Target, the thioredoxin-like protein YtpP from Candidatus Izimaplasma: MNLKKLKNLKEFYDVVETEEKVVIYFSTTFCPDCVILNPYLRVLEKDFRDYNFYGCNRDRFIDLAKHLEIYGVPSFLVFEKGEETGRLVNKLRKSYIEVKTFIDSTITK

Starting nanobody (VHH), numbered sequentially along the chain: QVQLQESGGGLVQPGGSLRLSCAASGTTRKLYAMGWYRQAPGKERELVASILGDSPPNYAESVEGRFTISRDNVKNTLYLQMNSLKPEDTAMYYCRDKLRGSWGQGTQVTVSS

In silico complex, binder last:
């Protein structure tokens, strides 16, 4: 809701391929654990100002999510120059610190 | 680990045709999101054609109507049929598995009289 939302599969790949640093946040329409995380998404954007953050509704992107193995939400993928550099994918609730620590761990030295 | 191998490039006269192939090997069972890219001398690499999931193929405006991308998921092979070739189509052509981020090594296409 607060992030830029991907509209279709073409936009997903256009973003990932043309932007240098991207975070994709996977959620669903009904996701209590996503609601808990929502207030912190803007803080994460500010923590990682050189990354562009996008939301992706897994229910609208079911075939993509299946092939990427996004089997739970909330989940995060990180891309640099068209290549996945990390993922935090599971069904568990995630805190702001867990997500921040994960993204920090993907930054290439 | 997906490995991609392009073939089918070569020298052809203007107006001619070539069919590029990209064989995928490894554990991949289905080619989900694939693309052909090209890089001409002194130019940046550009997308030529893509197949994204079950959506209709996408083409760069410069090749639409002349090139056709297709895939054979039984053979794990991506194809690019290039018709009505022009000198400006001269480039190194690359195959990419967009889901996994893998690139092939490239095959040269030269269109010259």
């Amino acid at each position: 809701m607060n992030l830029k939302k991907l509209k279709n599969l073409k936009e997903f790949y256009d973003v990932v391929e043309t932007e240098e640093k991207v975070v994709i946040y996977f959620s669903t329409t009904f996701c209590p654990d996503c609601v808990i995380l929502n207030p912190y998404l803007r803080v994460l954007e500010k923590d990682f100002r050189d990354y562009n953050f996008y939301g992706c509704n897994r229910d609208r992107f079911i075939d993509l999510a299946k092939h990427l193995e996004i089997y739970g939400v909330p989940s995060f993928l990180v891309f640099e120059k068209g290549e996945e550099t990390g993922r935090l994918v599971n069904k568990l609730r995630k805190s702001y610190i867990e997500v921040k620590t994960f993204i920090d761990s993907t930054i290439t030295k | 680990q997906v490995q991609l191998q392009e073939s089918g490039g070569g020298l052809v006269q203007p107006g001619g045709s070539l069919r590029l192939s990209c064989a995928a090997s490894g554990t991949t069972r289905k080619l989900y999101a694939m693309g052909w890219y090209r890089q001409a001398p002194g130019k940046e690499r550009e997308l030529v054609a893509s197949i994204l999931g079950d959506s209709p193929p996408n083409y760069a405006e410069s090749v639409e109507g002349r090139f056709t991308i297709s895939r054979d998921n039984v053979k794990n092979t991506l194809y690019l049929q290039m018709n009505s070739l022009k000198p400006e189509d001269t480039a190194m052509y690359y195959c990419r598995d967009k889901l996994r981020g893998s690139w092939g090594q490239g095959t040269q296409v030269t269109v010259s009289s």

All structures and binding changes described here were predicted by a computational model, not measured.

## Mutant 1: p.Lys98Tyr

The CDR3 substitution p.Lys98Tyr gave a predicted loss of binding relative to the starting design. The binder's Lys98 had rested against target Tyr13 and formed a salt bridge with Glu17, one helical turn further along. The mutant could not be placed reliably on the target. A slender chain with a compact, charged tip probably suited this pair of residues better than a neutral ring.

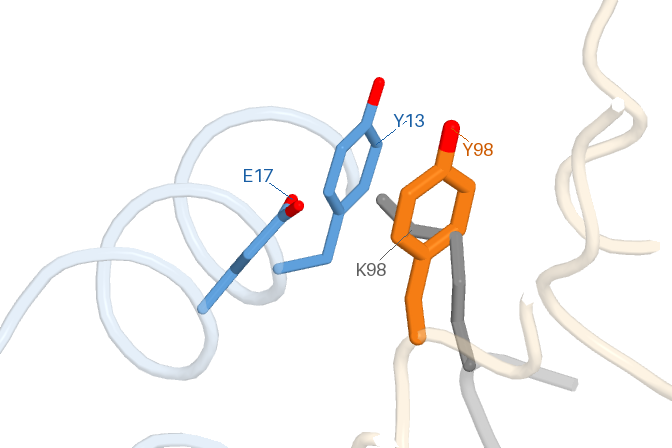
The p.Lys98Tyr substitution beside target Tyr13 and Glu17, with the old side chain in gray, the new one in orange and target residues in blue. Only one of the repeated predictions is pictured each time, with dashes for its possible hydrogen bonds; a bond that most other predictions lack is treated as absent in the text.

## Mutant 2: p.Tyr32Gly

With p.Tyr32Gly in CDR1, the nanobody was expected to be a weaker binder than the starting design. Its Tyr32 had lain against the target's helical Asp63, Leu64 and His67 and hydrogen-bonded to the Leu64 backbone. Glycine has no side chain to cover that surface, which may explain why no dependable binding mode emerged.

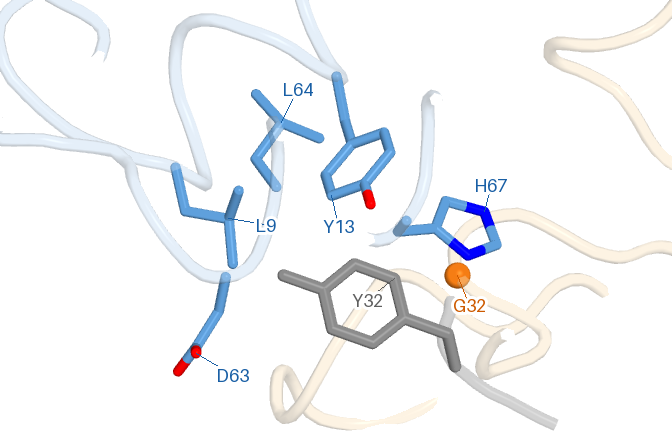
Binder substitution p.Tyr32Gly near target Leu9, Tyr13, Asp63, Leu64 and His67.

## Mutant 3: p.Lys98Phe

Predicted affinity was lower with p.Lys98Phe than for the starting design. Phenylalanine could in principle pack against target Tyr13, but it cannot replace the lysine's salt bridge to Glu17, and the modelled complex was uncertain. Aromatic rings with and without a hydroxyl had thus fared alike at this CDR3 position.

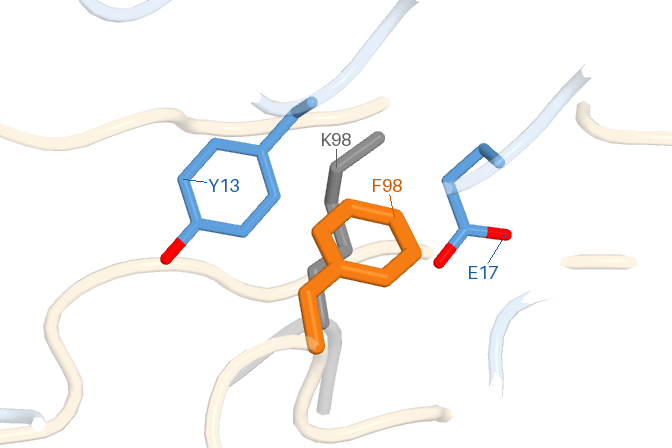
Binder substitution p.Lys98Phe beside target Tyr13 and Glu17.

## Mutant 4: p.Tyr32His

The modelled interface deteriorated when p.Tyr32His was introduced into the starting design, and the binder's placement became doubtful. Histidine retains a ring and can form hydrogen bonds, but it is shorter and more polar than tyrosine. It may have been unable to cover target Leu64 and His67 while also reaching the Leu64 backbone.

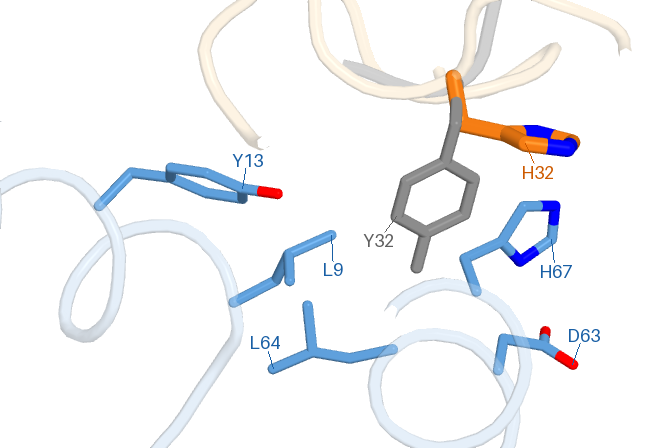
The p.Tyr32His mutant laid onto the earlier design's pose, with target Leu9, Tyr13, Asp63, Leu64 and His67.

## Mutant 5: p.Ala33Gly

The CDR1 substitution p.Ala33Gly left predicted binding essentially unchanged and was not retained. The alanine had sat against target Tyr13, which glycine only grazed. The binder's Tyr32 and Leu99 picked up contact with Tyr13, and Leu99 also reached target Phe12. Meanwhile, Leu99 lost contact with target His67, and binder Arg96 lost its hydrogen bond to the backbone of target Gly82. These exchanges apparently balanced out.

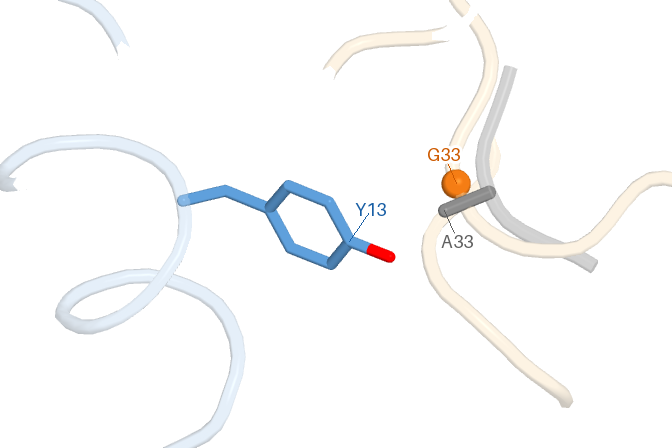
Binder substitution p.Ala33Gly next to target Tyr13.

## Mutant 6: p.Gly101Tyr

Introducing p.Gly101Tyr into CDR3 produced a predicted gain over the starting design, making this mutant the best design so far. The glycine had only brushed target Glu83. Tyrosine settled against Phe79 and Glu84 in the target's strands and hydrogen-bonded to Glu84. A ring bearing a hydroxyl plausibly suited this mixed aromatic and acidic surface. In CDR1, binder Arg29 also gained a salt bridge to the target's loop residue Glu69, so the benefit may not have been entirely local.

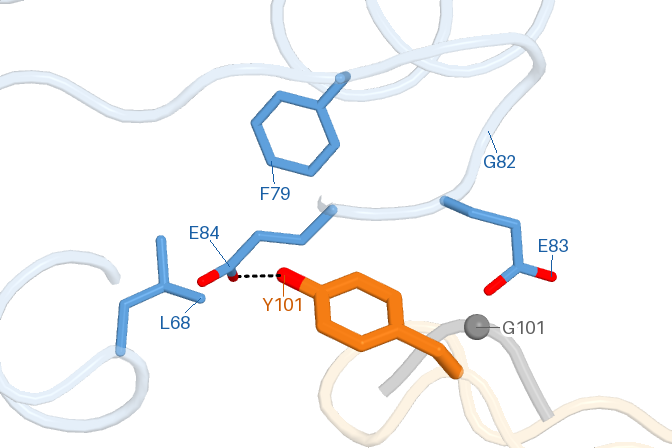
Binder substitution p.Gly101Tyr with target Leu68, Phe79, Gly82, Glu83 and Glu84.

## Mutant 7: p.Tyr32Ile

Added to the Tyr101 design, p.Tyr32Ile was predicted to diminish binding sharply. In that design, binder Tyr32 touched target Leu9 as well as Asp63, Leu64 and His67, and kept its hydrogen bond to the Leu64 backbone. The mutant yielded no trustworthy complex. Isoleucine is hydrophobic but lacks both a flat ring and a hydroxyl, suggesting that nonpolar bulk alone was insufficient.

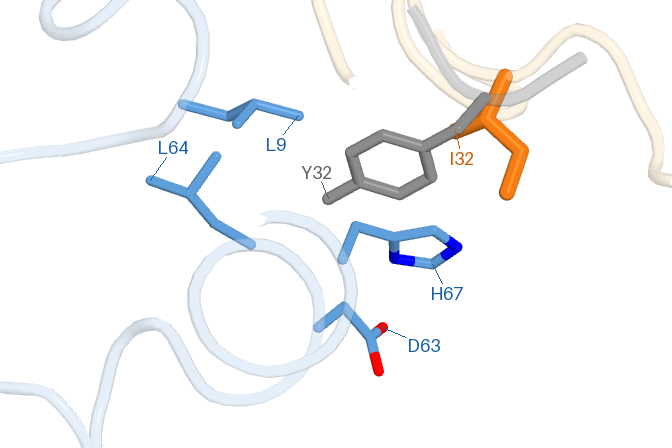
Binder substitution p.Tyr32Ile among target Leu9, Asp63, Leu64 and His67.

## Mutant 8: p.Arg96Phe

A large predicted loss followed p.Arg96Phe in CDR3, compared with the best design so far. The arginine had formed salt bridges with target Glu17 and Glu83 and a hydrogen bond to the backbone of Gly82, linking a helix to a neighbouring loop and strand. Phenylalanine offers neither charge nor side-chain donors to this acidic site, a likely reason the mutant's position remained unresolved.

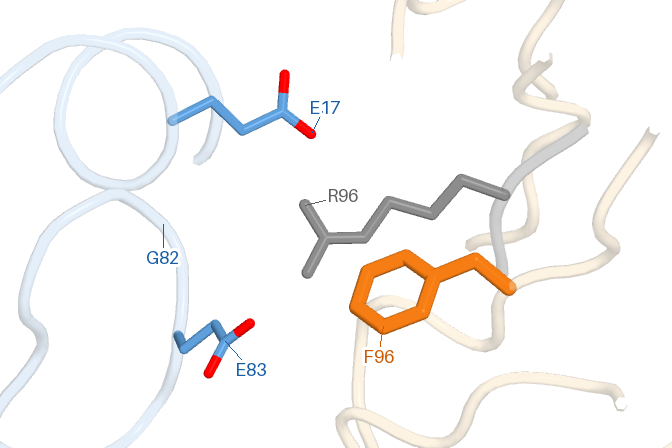
Binder substitution p.Arg96Phe with target Glu17, Gly82 and Glu83.

## Mutant 9: p.Tyr32His

When p.Tyr32His was made in the Tyr101 background, predicted affinity was much lower than for that parent. Again, no reliable arrangement replaced the one in which binder Tyr32 spanned target Leu9, Asp63, Leu64 and His67. The added CDR3 contacts evidently did not compensate for the smaller ring in CDR1.

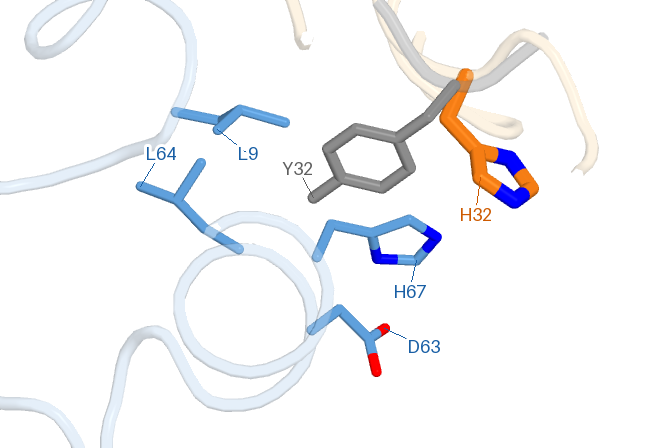
The p.Tyr32His mutant laid onto the earlier design's pose, beside target Leu9, Asp63, Leu64 and His67.

## Mutant 10: p.Lys98Arg

The p.Lys98Arg mutant was expected to be a far weaker binder than the best design so far, and its binding mode was uncertain. Arginine preserves the positive charge that lysine presented to target Glu17, so charge alone could not account for the preference. Its broad guanidinium group, like the aromatic rings tried earlier, may have fitted poorly beside target Tyr13.

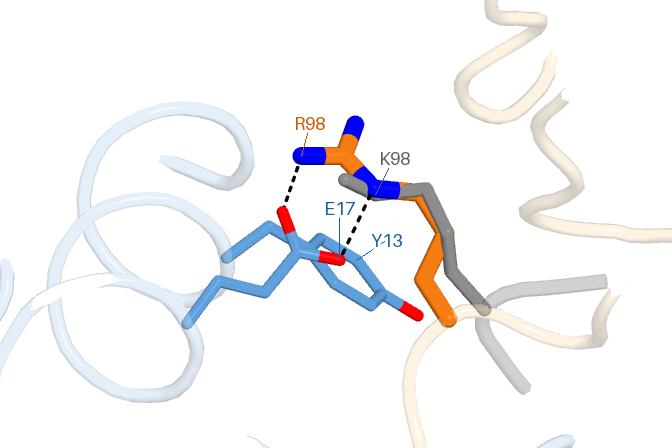
Binder substitution p.Lys98Arg beside target Tyr13 and Glu17.

## Mutant 11: p.Leu52Gly

In CDR2, p.Leu52Gly caused the modelled interface to deteriorate severely relative to the best design so far. The leucine had nestled against Leu9, Lys10 and Tyr13 on one face of a target helix. Without it, the binder could not be positioned with confidence, presumably because this largely nonpolar patch had lost its partner.

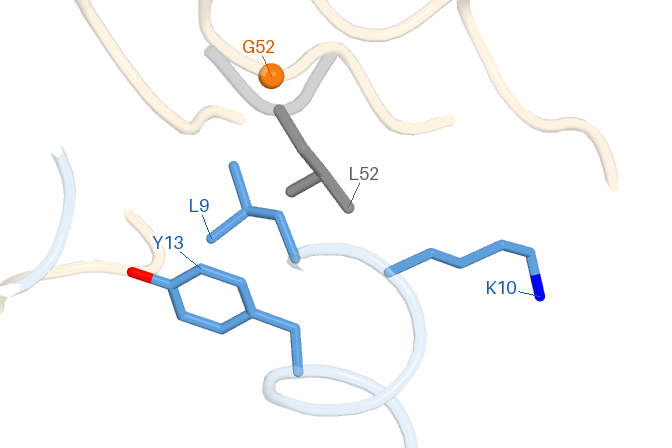
The p.Leu52Gly mutant laid onto the earlier design's pose, with target Leu9, Lys10 and Tyr13.

## Mutant 12: p.Leu99Gly

Binding was predicted to diminish with p.Leu99Gly in CDR3, again relative to the Tyr101 design. The leucine had leaned on the target's helical His67 and Leu68, and the mutant gave no convincing complex. Glycine removes that hydrophobic surface and permits more backbone motion, either of which could have contributed.

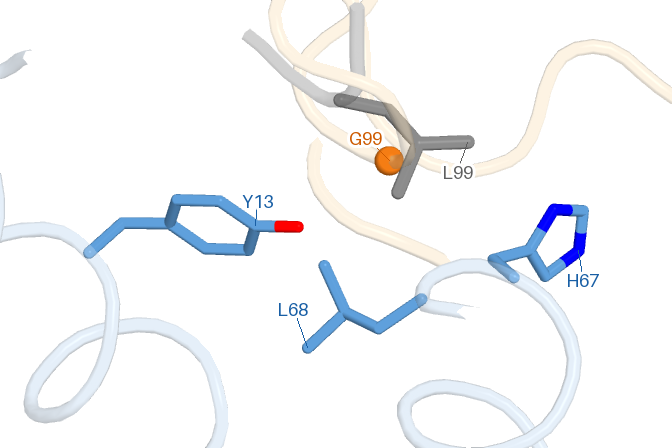
Binder substitution p.Leu99Gly near target Tyr13, His67 and Leu68.

## Mutant 13: p.Tyr101Leu

Predicted affinity fell far below that of the best design so far with p.Tyr101Leu. The tyrosine had covered target Phe79 and Glu84 and hydrogen-bonded to the latter, whereas the leucine mutant had no well-defined placement. Filling the space with an aliphatic group therefore seemed inadequate, although the roles of the ring and the hydroxyl were not separated.

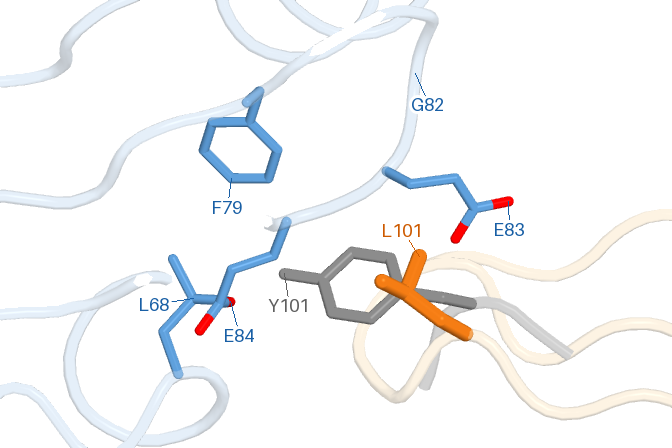
Binder substitution p.Tyr101Leu with target Leu68, Phe79, Gly82, Glu83 and Glu84.

## Mutant 14: p.Leu99Ile

The CDR3 substitution p.Leu99Ile was predicted to boost binding greatly over the Tyr101 design. This mutant, carrying p.Leu99Ile/p.Gly101Tyr, became the best design so far. Isoleucine met the same target residues as leucine, His67 and Leu68, so the contacts did not explain the gain. Branching closer to the backbone might have refined the fit or steadied the loop.

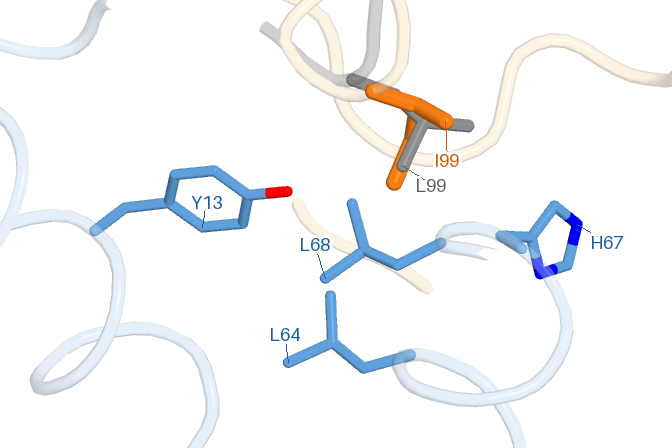
Binder substitution p.Leu99Ile with target Tyr13, Leu64, His67 and Leu68.

## Mutant 15: p.Tyr101Gly

Restoring the original residue through p.Tyr101Gly, with Ile99 retained, brought a large predicted loss against the best design so far. Glycine made no persistent target contact where tyrosine had engaged Phe79 and Glu84. The binder shifted, and its Arg29 lost the salt bridge to target Glu69. That bridge had appeared with Tyr101 and now vanished with it, suggesting that the tyrosine helped orient the whole nanobody.

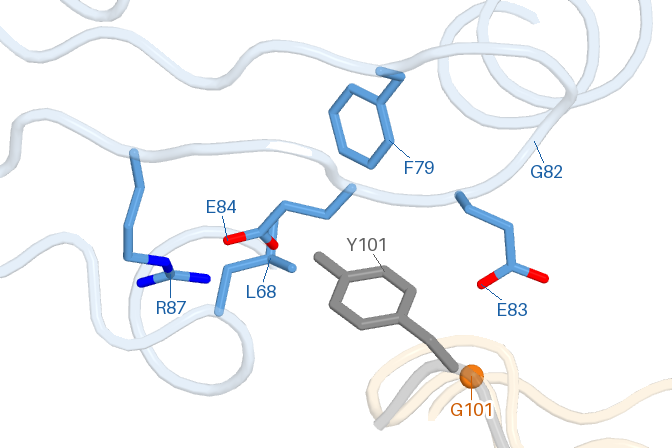
Binder substitution p.Tyr101Gly near target Leu68, Phe79, Gly82, Glu83, Glu84 and Arg87.

## Mutant 16: p.Leu52Gln

With p.Leu52Gln in CDR2, the nanobody was expected to be a weaker binder than its Ile99/Tyr101 parent. Glutamine kept the leucine's contacts with target Leu9 and Tyr13 but no longer lay against Lys10. Together with the glycine mutant, this suggested that the helix face favored a side chain that was both substantial and nonpolar.

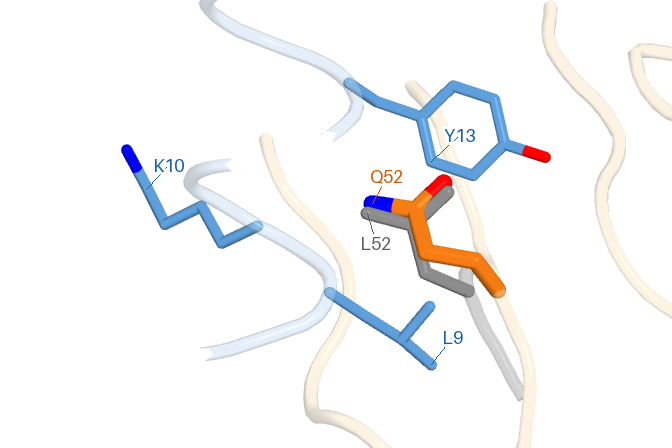
Binder substitution p.Leu52Gln against target Leu9, Lys10 and Tyr13.

## Mutant 17: p.Ser55Asp

The modelled interface improved over the best design so far with p.Ser55Asp in CDR2, and the substitution was retained. Serine had made no lasting target contact, and aspartate only skimmed target Leu9, too little to explain the result. An effect on loop shape or a longer-range attraction to target lysines was possible, but no salt bridge from Asp55 was seen.

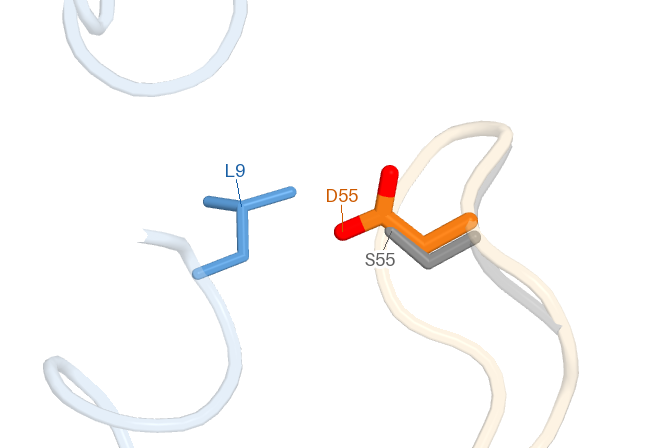
Binder substitution p.Ser55Asp near target Leu9.

## Final design and target preferences

The best design overall carried p.Ser55Asp/p.Leu99Ile/p.Gly101Tyr. Its interface was modelled with confidence, and its predicted affinity was much higher than that of the starting nanobody.

Final sequence: QVQLQESGGGLVQPGGSLRLSCAASGTTRKLYAMGWYRQAPGKERELVASILGDDPPNYAESVEGRFTISRDNVKNTLYLQMNSLKPEDTAMYYCRDKIRYSWGQGTQVTVSS

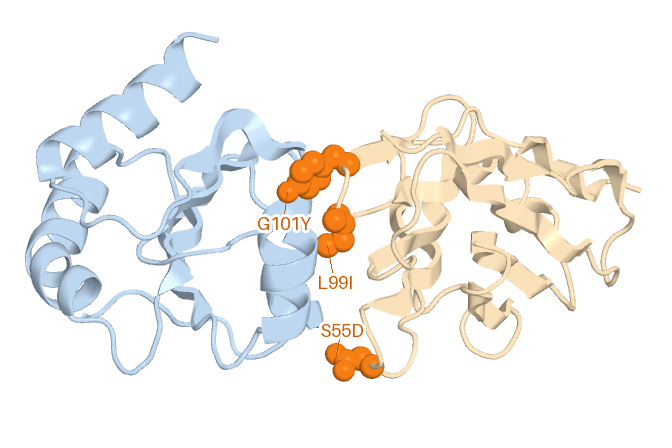
The whole final complex, with the target in pale blue, the binder in pale orange and the side chains that differ from the start as orange spheres.

On the target helix bearing Leu9, Lys10, Tyr13 and Glu17, the predictions favored nonpolar packing next to well-fitted positive charges. Binder Leu52 covered the first three residues, while Lys98 lay along Tyr13 and paired with Glu17. Binder Arg96 joined Glu17 to target Glu83 and the Gly82 backbone. The binder's framework Tyr37 also hydrogen-bonded to Glu17, and its Asn58 contacted Lys10, although neither was varied.

Across target Asp63 to Leu68, the predictions favored tyrosine at binder position 32, for its broad ring and its hydrogen bond to the target backbone, and a branched hydrophobic residue at 99, with isoleucine well ahead of leucine. Target Phe79 and Glu84 were best served by tyrosine at binder position 101, which was accompanied by the salt bridge from binder Arg29 to target Glu69. In the final model, Arg29 also hydrogen-bonded to the backbone of target Lys66. At the periphery, aspartate was preferred to serine at binder position 55 for reasons that remained unclear, and position 33 tolerated either alanine or glycine.

The predictions argued against glycine at binder positions 32, 52, 99 and 101, phenylalanine at the charged position 96, aromatic rings at 98, glutamine at 52 and aliphatic replacements for Tyr32 or Tyr101. They also disfavored histidine at 32 and arginine at 98, indicating that the shape of a side chain mattered here as well as its chemical class.